Target, the putative membrane protein YkoI from Kaistia (possibly a single domain): MSNALKPAVMALILLALSGAPAFANGCLSQSEARQAVQSGQAVSLSQLRAGIPGEVLSAQLCQSGGGLVYMVSVLVDGGQVKRLRVDATSGAVSGN

Starting design, an 88-residue minibinder: SPRRRAAEAAEGGLFILFSLFNKNPNNKIIRAIVKQLAIQTYFFLDAEHSAAKKAGGKEGEELARYIAYAMRLASKLLYEILEQERKQ

The predicted pose of the binder on its target:
């Protein structure tokens, strides 16, 4: 039991050091996303949350097609992870 | 191959996370740690899955299937954690 724990613990540490996943080009940093929300270019994800199915695992605000879109990964009933696009102004959900 | 070894290490890590969660289902601190590590493991494996599919061939396809299995372990762990959170 203890011998199997050491290599898996090292693997968990290495995974934690891998950094966050990256979405498509044109995505805003956290500070840029905060500024976009504060300036009214985007509605906050918390305000749009009610229209998003499942549990949000990750989200990033990105430019797409001349506007801002939240690229969201959600865990839905049944344990599947889905990738969704949420329009940052209207809240319209598309994806997968 | 380095990609296969990384995927195998991730799978091993997920089983440890399952054990830790199952032994401490009501511990909010442990649940939060396991949840965060499972999320990071899922997205790491997702990137490795894409790379394995790009590499192609018999080996790439077999490795992609193995990585997809590991990703399902991660998402199942996440689902169980969220079910436990709903109870509390």

The site lies mainly on the target's strands, at Glu55 to Ser58 and Ser73 to Arg83. From the binder's second helix, Ile39 packs on target Leu57, Tyr42 on Val81, and Phe43 on Leu57, Ser58 and Ser73, while Asp46 forms a salt bridge with Arg83. Ser75, Tyr79 and Leu82 make contact from the third helix. All structures and outcomes here come from computational prediction, not measurement.

Trial 1 makes Arg5→Glu in the binder's first helix, where the arginine has no steady target contact. The substitution seems to leave predicted affinity where it was. Glutamate makes no contact either, so the charge is probably too distant to matter.

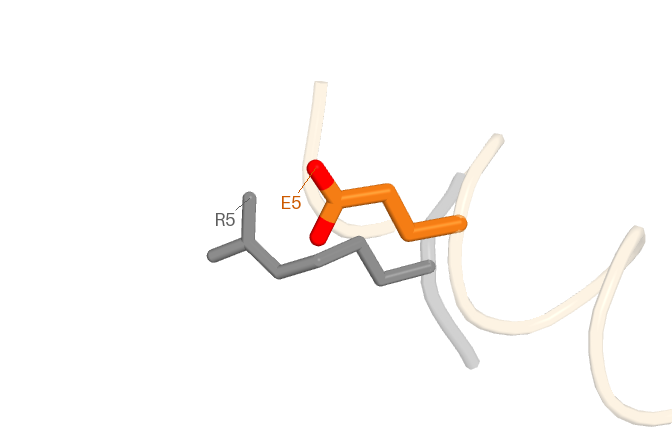
Arg5→Glu, with the old side chain gray and the new one orange; target residues, blue in close-ups, are too distant to appear. The close-ups each come from a single predicted structure, whose polar contacts are dashed; the text counts only contacts that most of the models share.

Trial 2 alters the binder by Gly12→Asp/Tyr42→Lys/Leu78→Ser. Gly12 has no steady contact, Tyr42 rests on target Val81, and Leu78 grazes Leu57 and Leu75. The predicted grip is greatly loosened, and no reliable pose emerges. Polar replacements may suit this nonpolar patch poorly, though their effects cannot be separated.

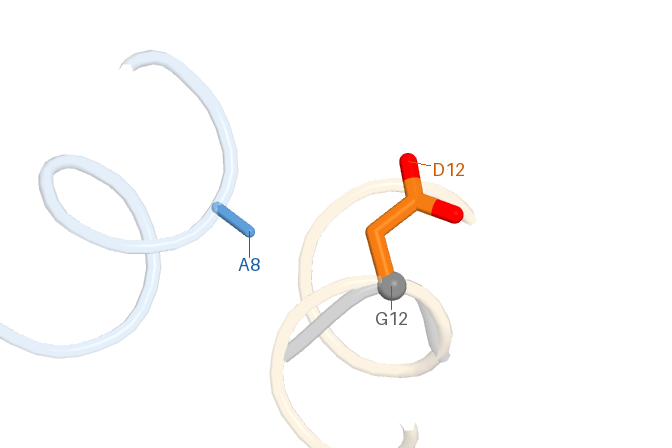
Gly12→Asp near target Ala8, with the variant overlaid on the earlier pose.

Trial 3 introduces Tyr42→His/Phe44→Ile/Leu78→Tyr, again replacing the residues beside target Val81 and Leu57, along with a phenylalanine that lacks steady contact. The prediction reads as a large loss in affinity. The binder's placement becomes uncertain, perhaps because histidine offers less nonpolar surface or tyrosine crowds position 78.

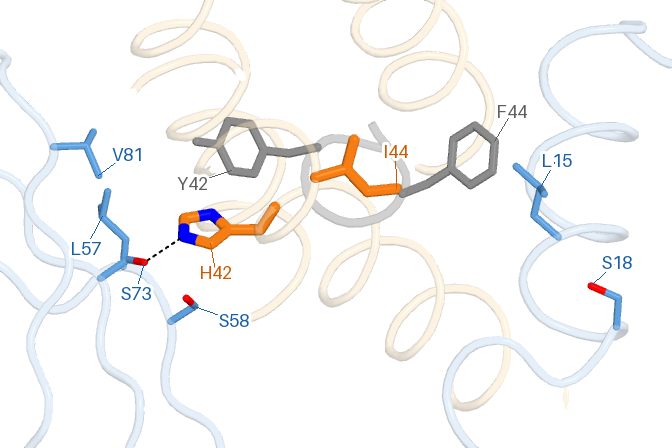
Tyr42→His and Phe44→Ile, with target Leu57, Ser58, Ser73 and Val81 among the residues drawn.

Trial 4 tests Tyr42→Val/Asp46→Tyr/Ser75→Ile. The original residues respectively pack on target Val81, pair with Arg83 and hydrogen-bond to the Gly79 backbone. This binder is predicted to be much weaker than the running best. It has no dependable pose, plausibly because a ring, a charge and the serine hydroxyl are removed together.

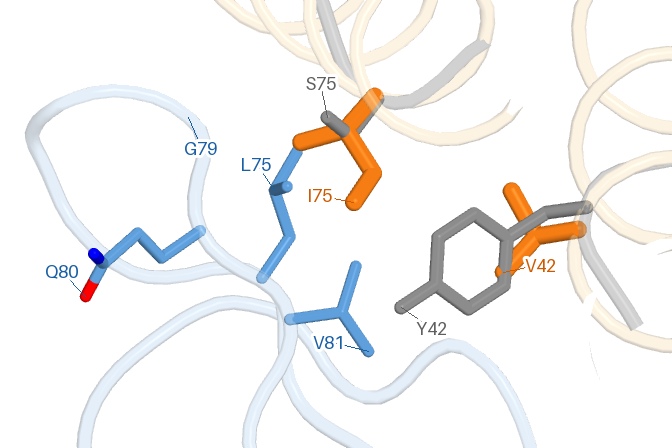
Ser75→Ile and Tyr42→Val, overlaid on the earlier pose beside target Leu75 and Gly79 to Val81.

Trial 5 combines Ala9→Arg/Ser75→Met/Leu82→Ile. Ala9 has no steady contact, Ser75 bonds to target Gly79, and Leu82 lies against Glu55 and Leu75. The computed binding verdict is unfavorable, and the pose is unresolved. Methionine cannot replace the serine's hydroxyl bond, and isoleucine's branching may alter packing, but neither is tested alone.

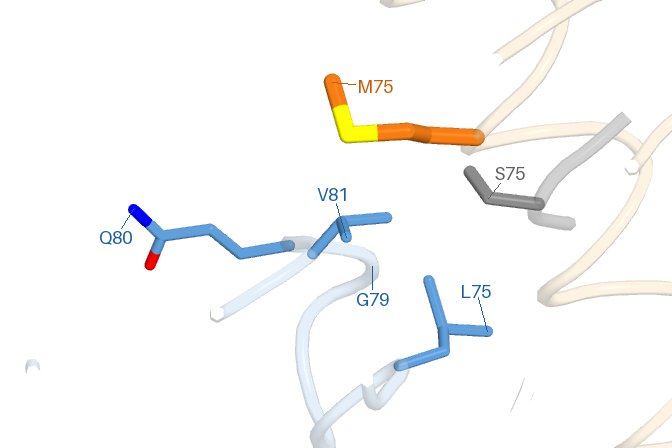
Ser75→Met beside target Leu75, Gly79, Gln80 and Val81.

Trial 6 makes Ala70→Ile at a third-helix position without steady target contact. Predicted recognition of the target is greatly improved, and the variant becomes the running best. Ile70 makes no steady contact either, but the pose shifts. Binder Lys35 gains a hydrogen bond to the Leu57 backbone, Tyr42 adds packing on Gln80 and a bond to the Val81 backbone, and Phe43 leaves Leu57, Ser58 and Ser73. The effect appears indirect, possibly through altered packing between the binder's helices.

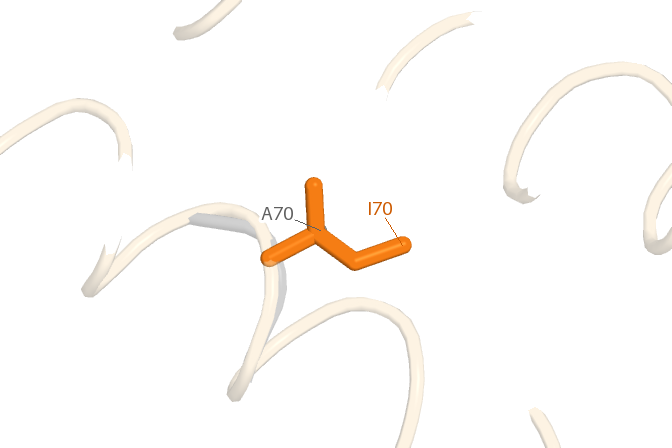
Ala70→Ile, with the old binder overlaid on the new pose and no target residue near enough to draw.

Trial 7 adds Arg5→Glu/Glu83→Lys/Gln84→Val to the Ile70 design, all at positions without steady contact. Together they appear to leave predicted affinity much lower. The new residues also stay off the target, yet the pose moves: Phe43 returns to its original partners, and the gains made by Lys35 and Tyr42 disappear. Direct contacts do not explain the shift.

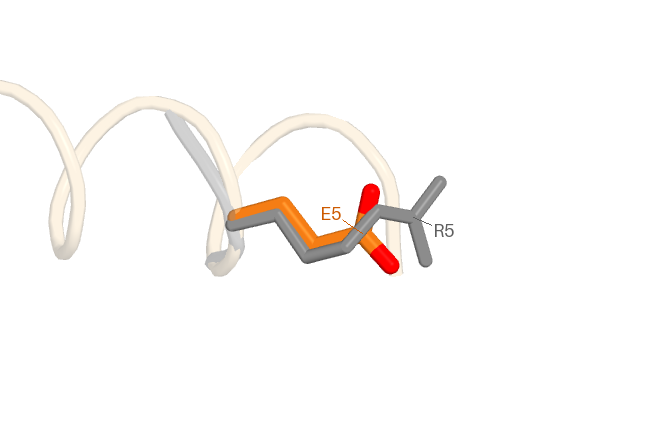
Arg5→Glu, with the old binder overlaid on the new pose and no target residue in range.

Trial 8 changes the binder by Gly13→Ala/Gln40→Glu/Met71→Lys. Gly13 brushes target Ala8 and Leu12, Gln40 packs on Gly19 and bonds to its backbone, and Met71 has no steady contact. The modelled grip is essentially unchanged, and the running best stands. Ala13 packs on Leu12 and Glu40 forms a salt bridge with Arg83, which may simply offset the lost Gly19 contact.

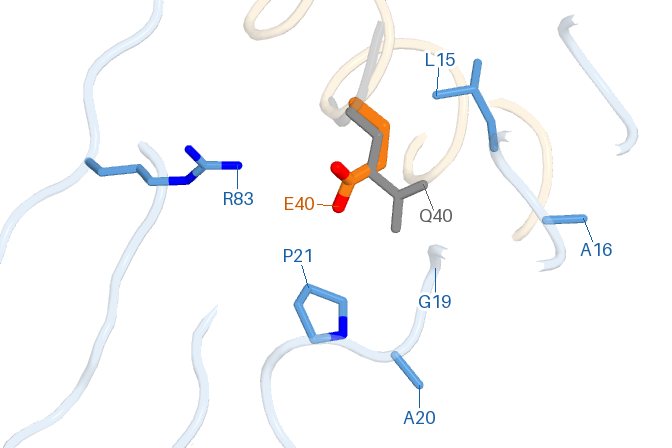
Gln40→Glu among target Leu15, Ala16, Gly19, Ala20, Pro21 and Arg83.

Trial 9 tests Ala9→Ser/Ile39→Met/Tyr42→His. Ala9 skims target Ala8, Ile39 packs on Leu57, and Tyr42 lies on Gln80 and Val81, bonding to the latter's backbone. The computed result points to a large loss in affinity. Ser9 has no steady contact, Met39 keeps Leu57, and binder Tyr79 gains a bond to the Val76 backbone. His42 retains the packing but bonds to the Gly79 backbone instead, so the missing Val81 bond is a plausible cause.

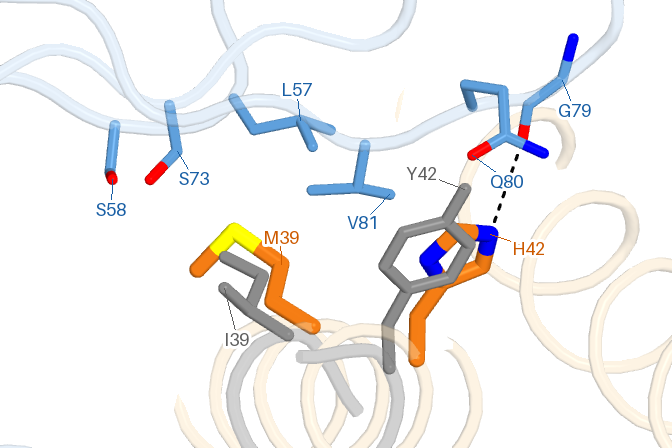
Tyr42→His and Ile39→Met beside target Leu57, Ser58, Ser73 and Gly79 to Val81.

Trial 10 makes Tyr42→Ser alone, replacing the ring that lies on target Gln80 and Val81. The variant is a far weaker predicted binder than the running best. Serine touches Val81 without the backbone bond, and binder Leu82 loses Leu75, although Asp46 gains a bond to Gln80. A hydroxyl on so short a side chain apparently cannot reach the same partner.

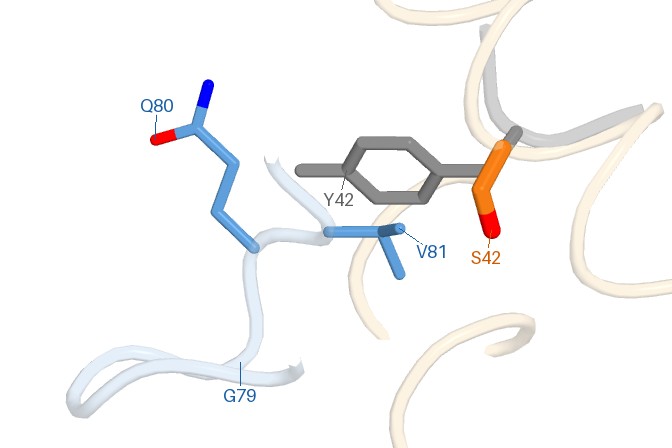
Tyr42→Ser beside target Gly79, Gln80 and Val81.

Trial 11 places a larger ring at the same Gln80 and Val81 contact, with Tyr42→Trp. The predicted verdict on binding is strongly unfavorable. No trustworthy pose results, suggesting that aromatic character is insufficient without tyrosine's shape and hydroxyl.

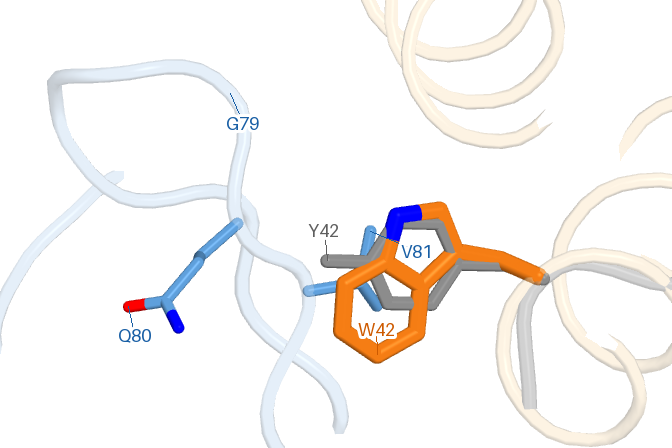
Tyr42→Trp, overlaid on the earlier pose near target Gly79, Gln80 and Val81.

Trial 12 makes Leu82→Phe, where the leucine packs on target Glu55, Leu57 and Leu75. Modelled recognition is poorer than in the running best. Phenylalanine touches the same residues, but the pose shifts, restoring Phe43's original contacts and undoing the gains at Lys35 and Tyr42. The ring is probably too bulky for the arrangement that leucine allows.

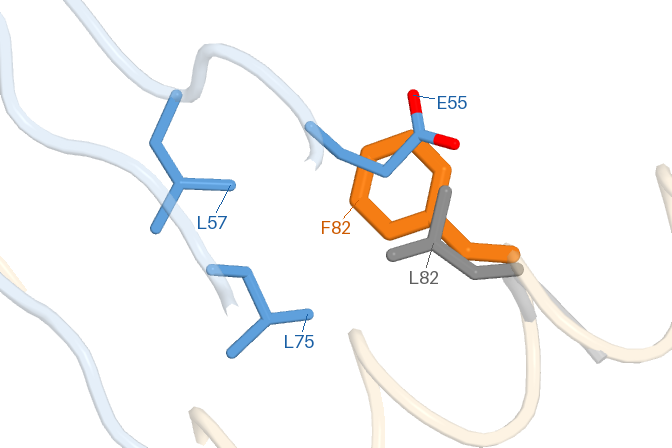
Leu82→Phe against target Glu55, Leu57 and Leu75, with the old binder overlaid on the new pose.

Trial 13 combines Ile16→Val/Tyr79→Arg/Arg86→Lys. Ile16 packs on target Leu5, Tyr79 packs on Leu75, and Arg86 forms a salt bridge with Glu55. The set appears to raise predicted affinity and is carried forward as the running best. Val16 has no steady contact, Arg79 still packs on Leu75, presumably through its aliphatic stem, and Lys86 preserves the salt bridge. These contacts neither explain the gain nor single out a substitution.

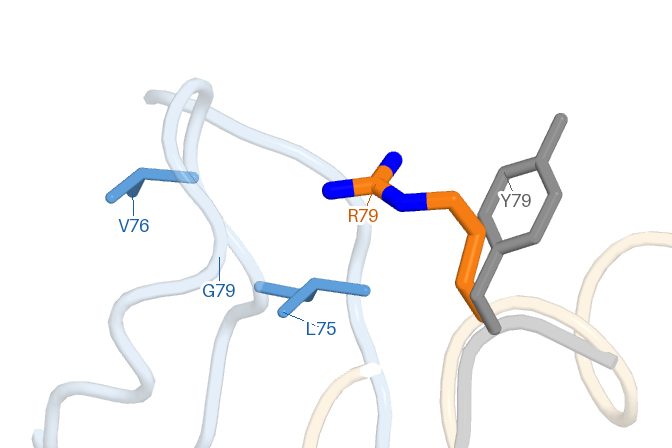
Tyr79→Arg beside target Leu75, Val76 and Gly79.

Trial 14 alters the new running best by Lys35→Glu/Tyr42→Leu/Phe43→Val. Lys35 and Tyr42 bond to the target backbone at Leu57 and Val81, and Phe43 now lies across Val81, Lys82 and Arg83. The computed grip is loosened sharply, leaving no credible pose. Glutamate and leucine side chains cannot ordinarily donate hydrogen bonds, and valine covers less surface, so any of the substitutions could contribute.

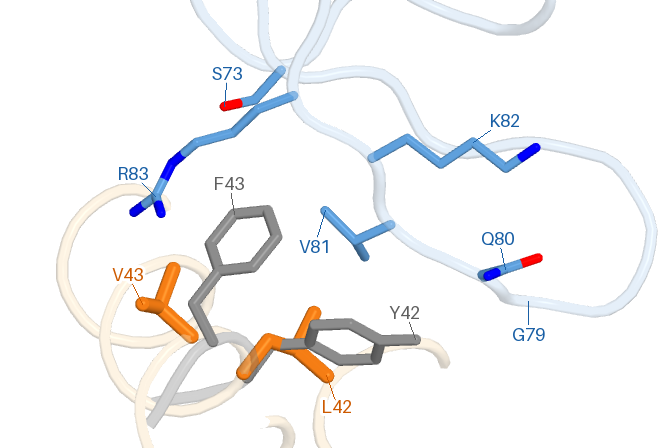
Phe43→Val and Tyr42→Leu, overlaid on the earlier pose beside target Ser73 and Gly79 to Arg83.

Trial 15 introduces Gly12→Ala/Gln40→Glu/Glu48→Gln. Of the original residues, only Gln40 reaches the target, lightly, at Gly19. The prediction suggests no real difference in affinity, and the substitutions are not kept. None of the new residues makes steady contact, so Glu40's earlier pairing with Arg83 seems to depend on context.

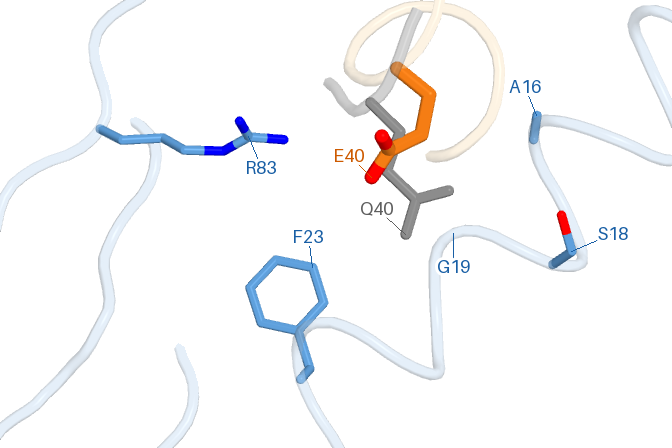
Gln40→Glu near target Ala16, Ser18, Gly19, Phe23 and Arg83.

Trial 16 makes Phe43→Tyr, at the ring spanning target Val81, Lys82 and Arg83. This binder is predicted to be comparable to the running best, which is retained. Tyrosine keeps the packing and adds a hydrogen bond to Ser73, whose benefit may be cancelled by the cost of taking the hydroxyl out of water.

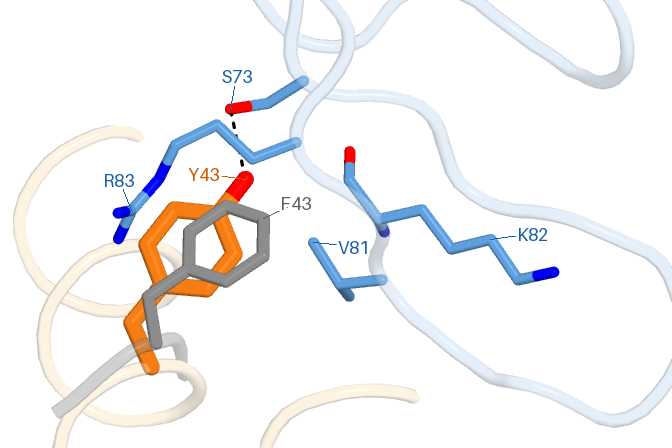
Phe43→Tyr among target Ser73, Val81, Lys82 and Arg83.

Trial 17 makes Lys35→Trp, where the lysine packs on target Leu57 and bonds to its backbone. The modelled binding verdict is strongly unfavorable, with no well-defined pose. A rigid, bulky ring probably cannot reproduce the reach of a slender chain tipped with an amine.

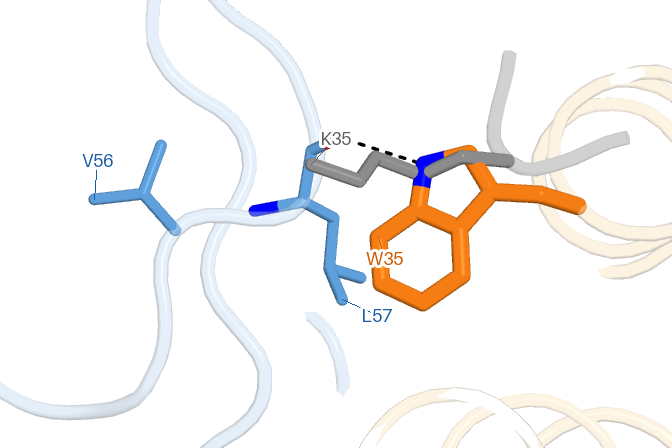
Lys35→Trp beside target Val56 and Leu57.

Trial 18 tests Tyr42→Met, replacing the residue that covers target Gln80 and bonds to Val81. Predicted recognition is far poorer than in the running best. Methionine keeps only the Val81 packing, and the binder also loses the Ser75 bond to Gly79, Leu82's contact with Leu75 and the Lys86 salt bridge. Tyr42 therefore seems to help position the third helix too.

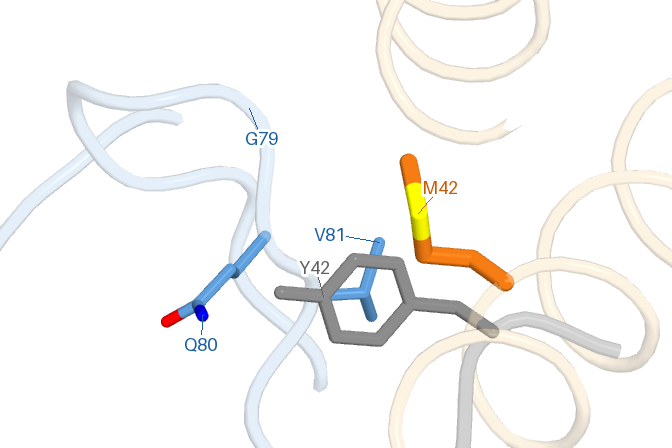
Tyr42→Met beside target Gly79, Gln80 and Val81.

The best design overall is that of trial 13, carrying Ile16→Val/Ala70→Ile/Tyr79→Arg/Arg86→Lys. Its interface is confidently modelled, and its predicted binding is far better than at the start.

Final design: SPRRRAAEAAEGGLFVLFSLFNKNPNNKIIRAIVKQLAIQTYFFLDAEHSAAKKAGGKEGEELARYIAYIMRLASKLLREILEQEKKQ

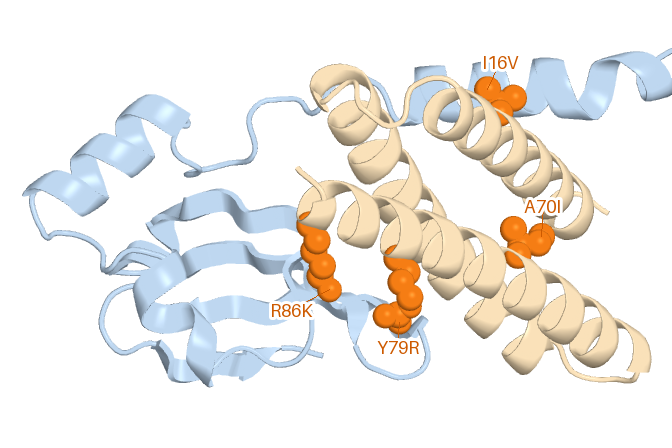
The final complex, with the target pale blue, the binder pale orange and side chains that differ from the start as orange spheres.

For this target, the predictions favor nonpolar packing on Leu57, Leu75 and Val81, combined with hydrogen bonds to the backbone. The clearest preference is for binder Tyr42, which packs on Gln80 and Val81 and bonds to the latter. Lys35 bonds to Leu57 and Ser75 to Gly79, although serine is never replaced alone. Ile39, Leu78 and Leu82 cover Leu57, while Arg79 and Leu82 meet Leu75. Position 43 accepts phenylalanine or tyrosine, a positive charge at 86 pairs with Glu55, and isoleucine at 70 is favored despite making no steady contact. The predictions argue against replacing Tyr42, placing bulky rings at 35 or 82, and assuming that substitutions away from the interface are harmless.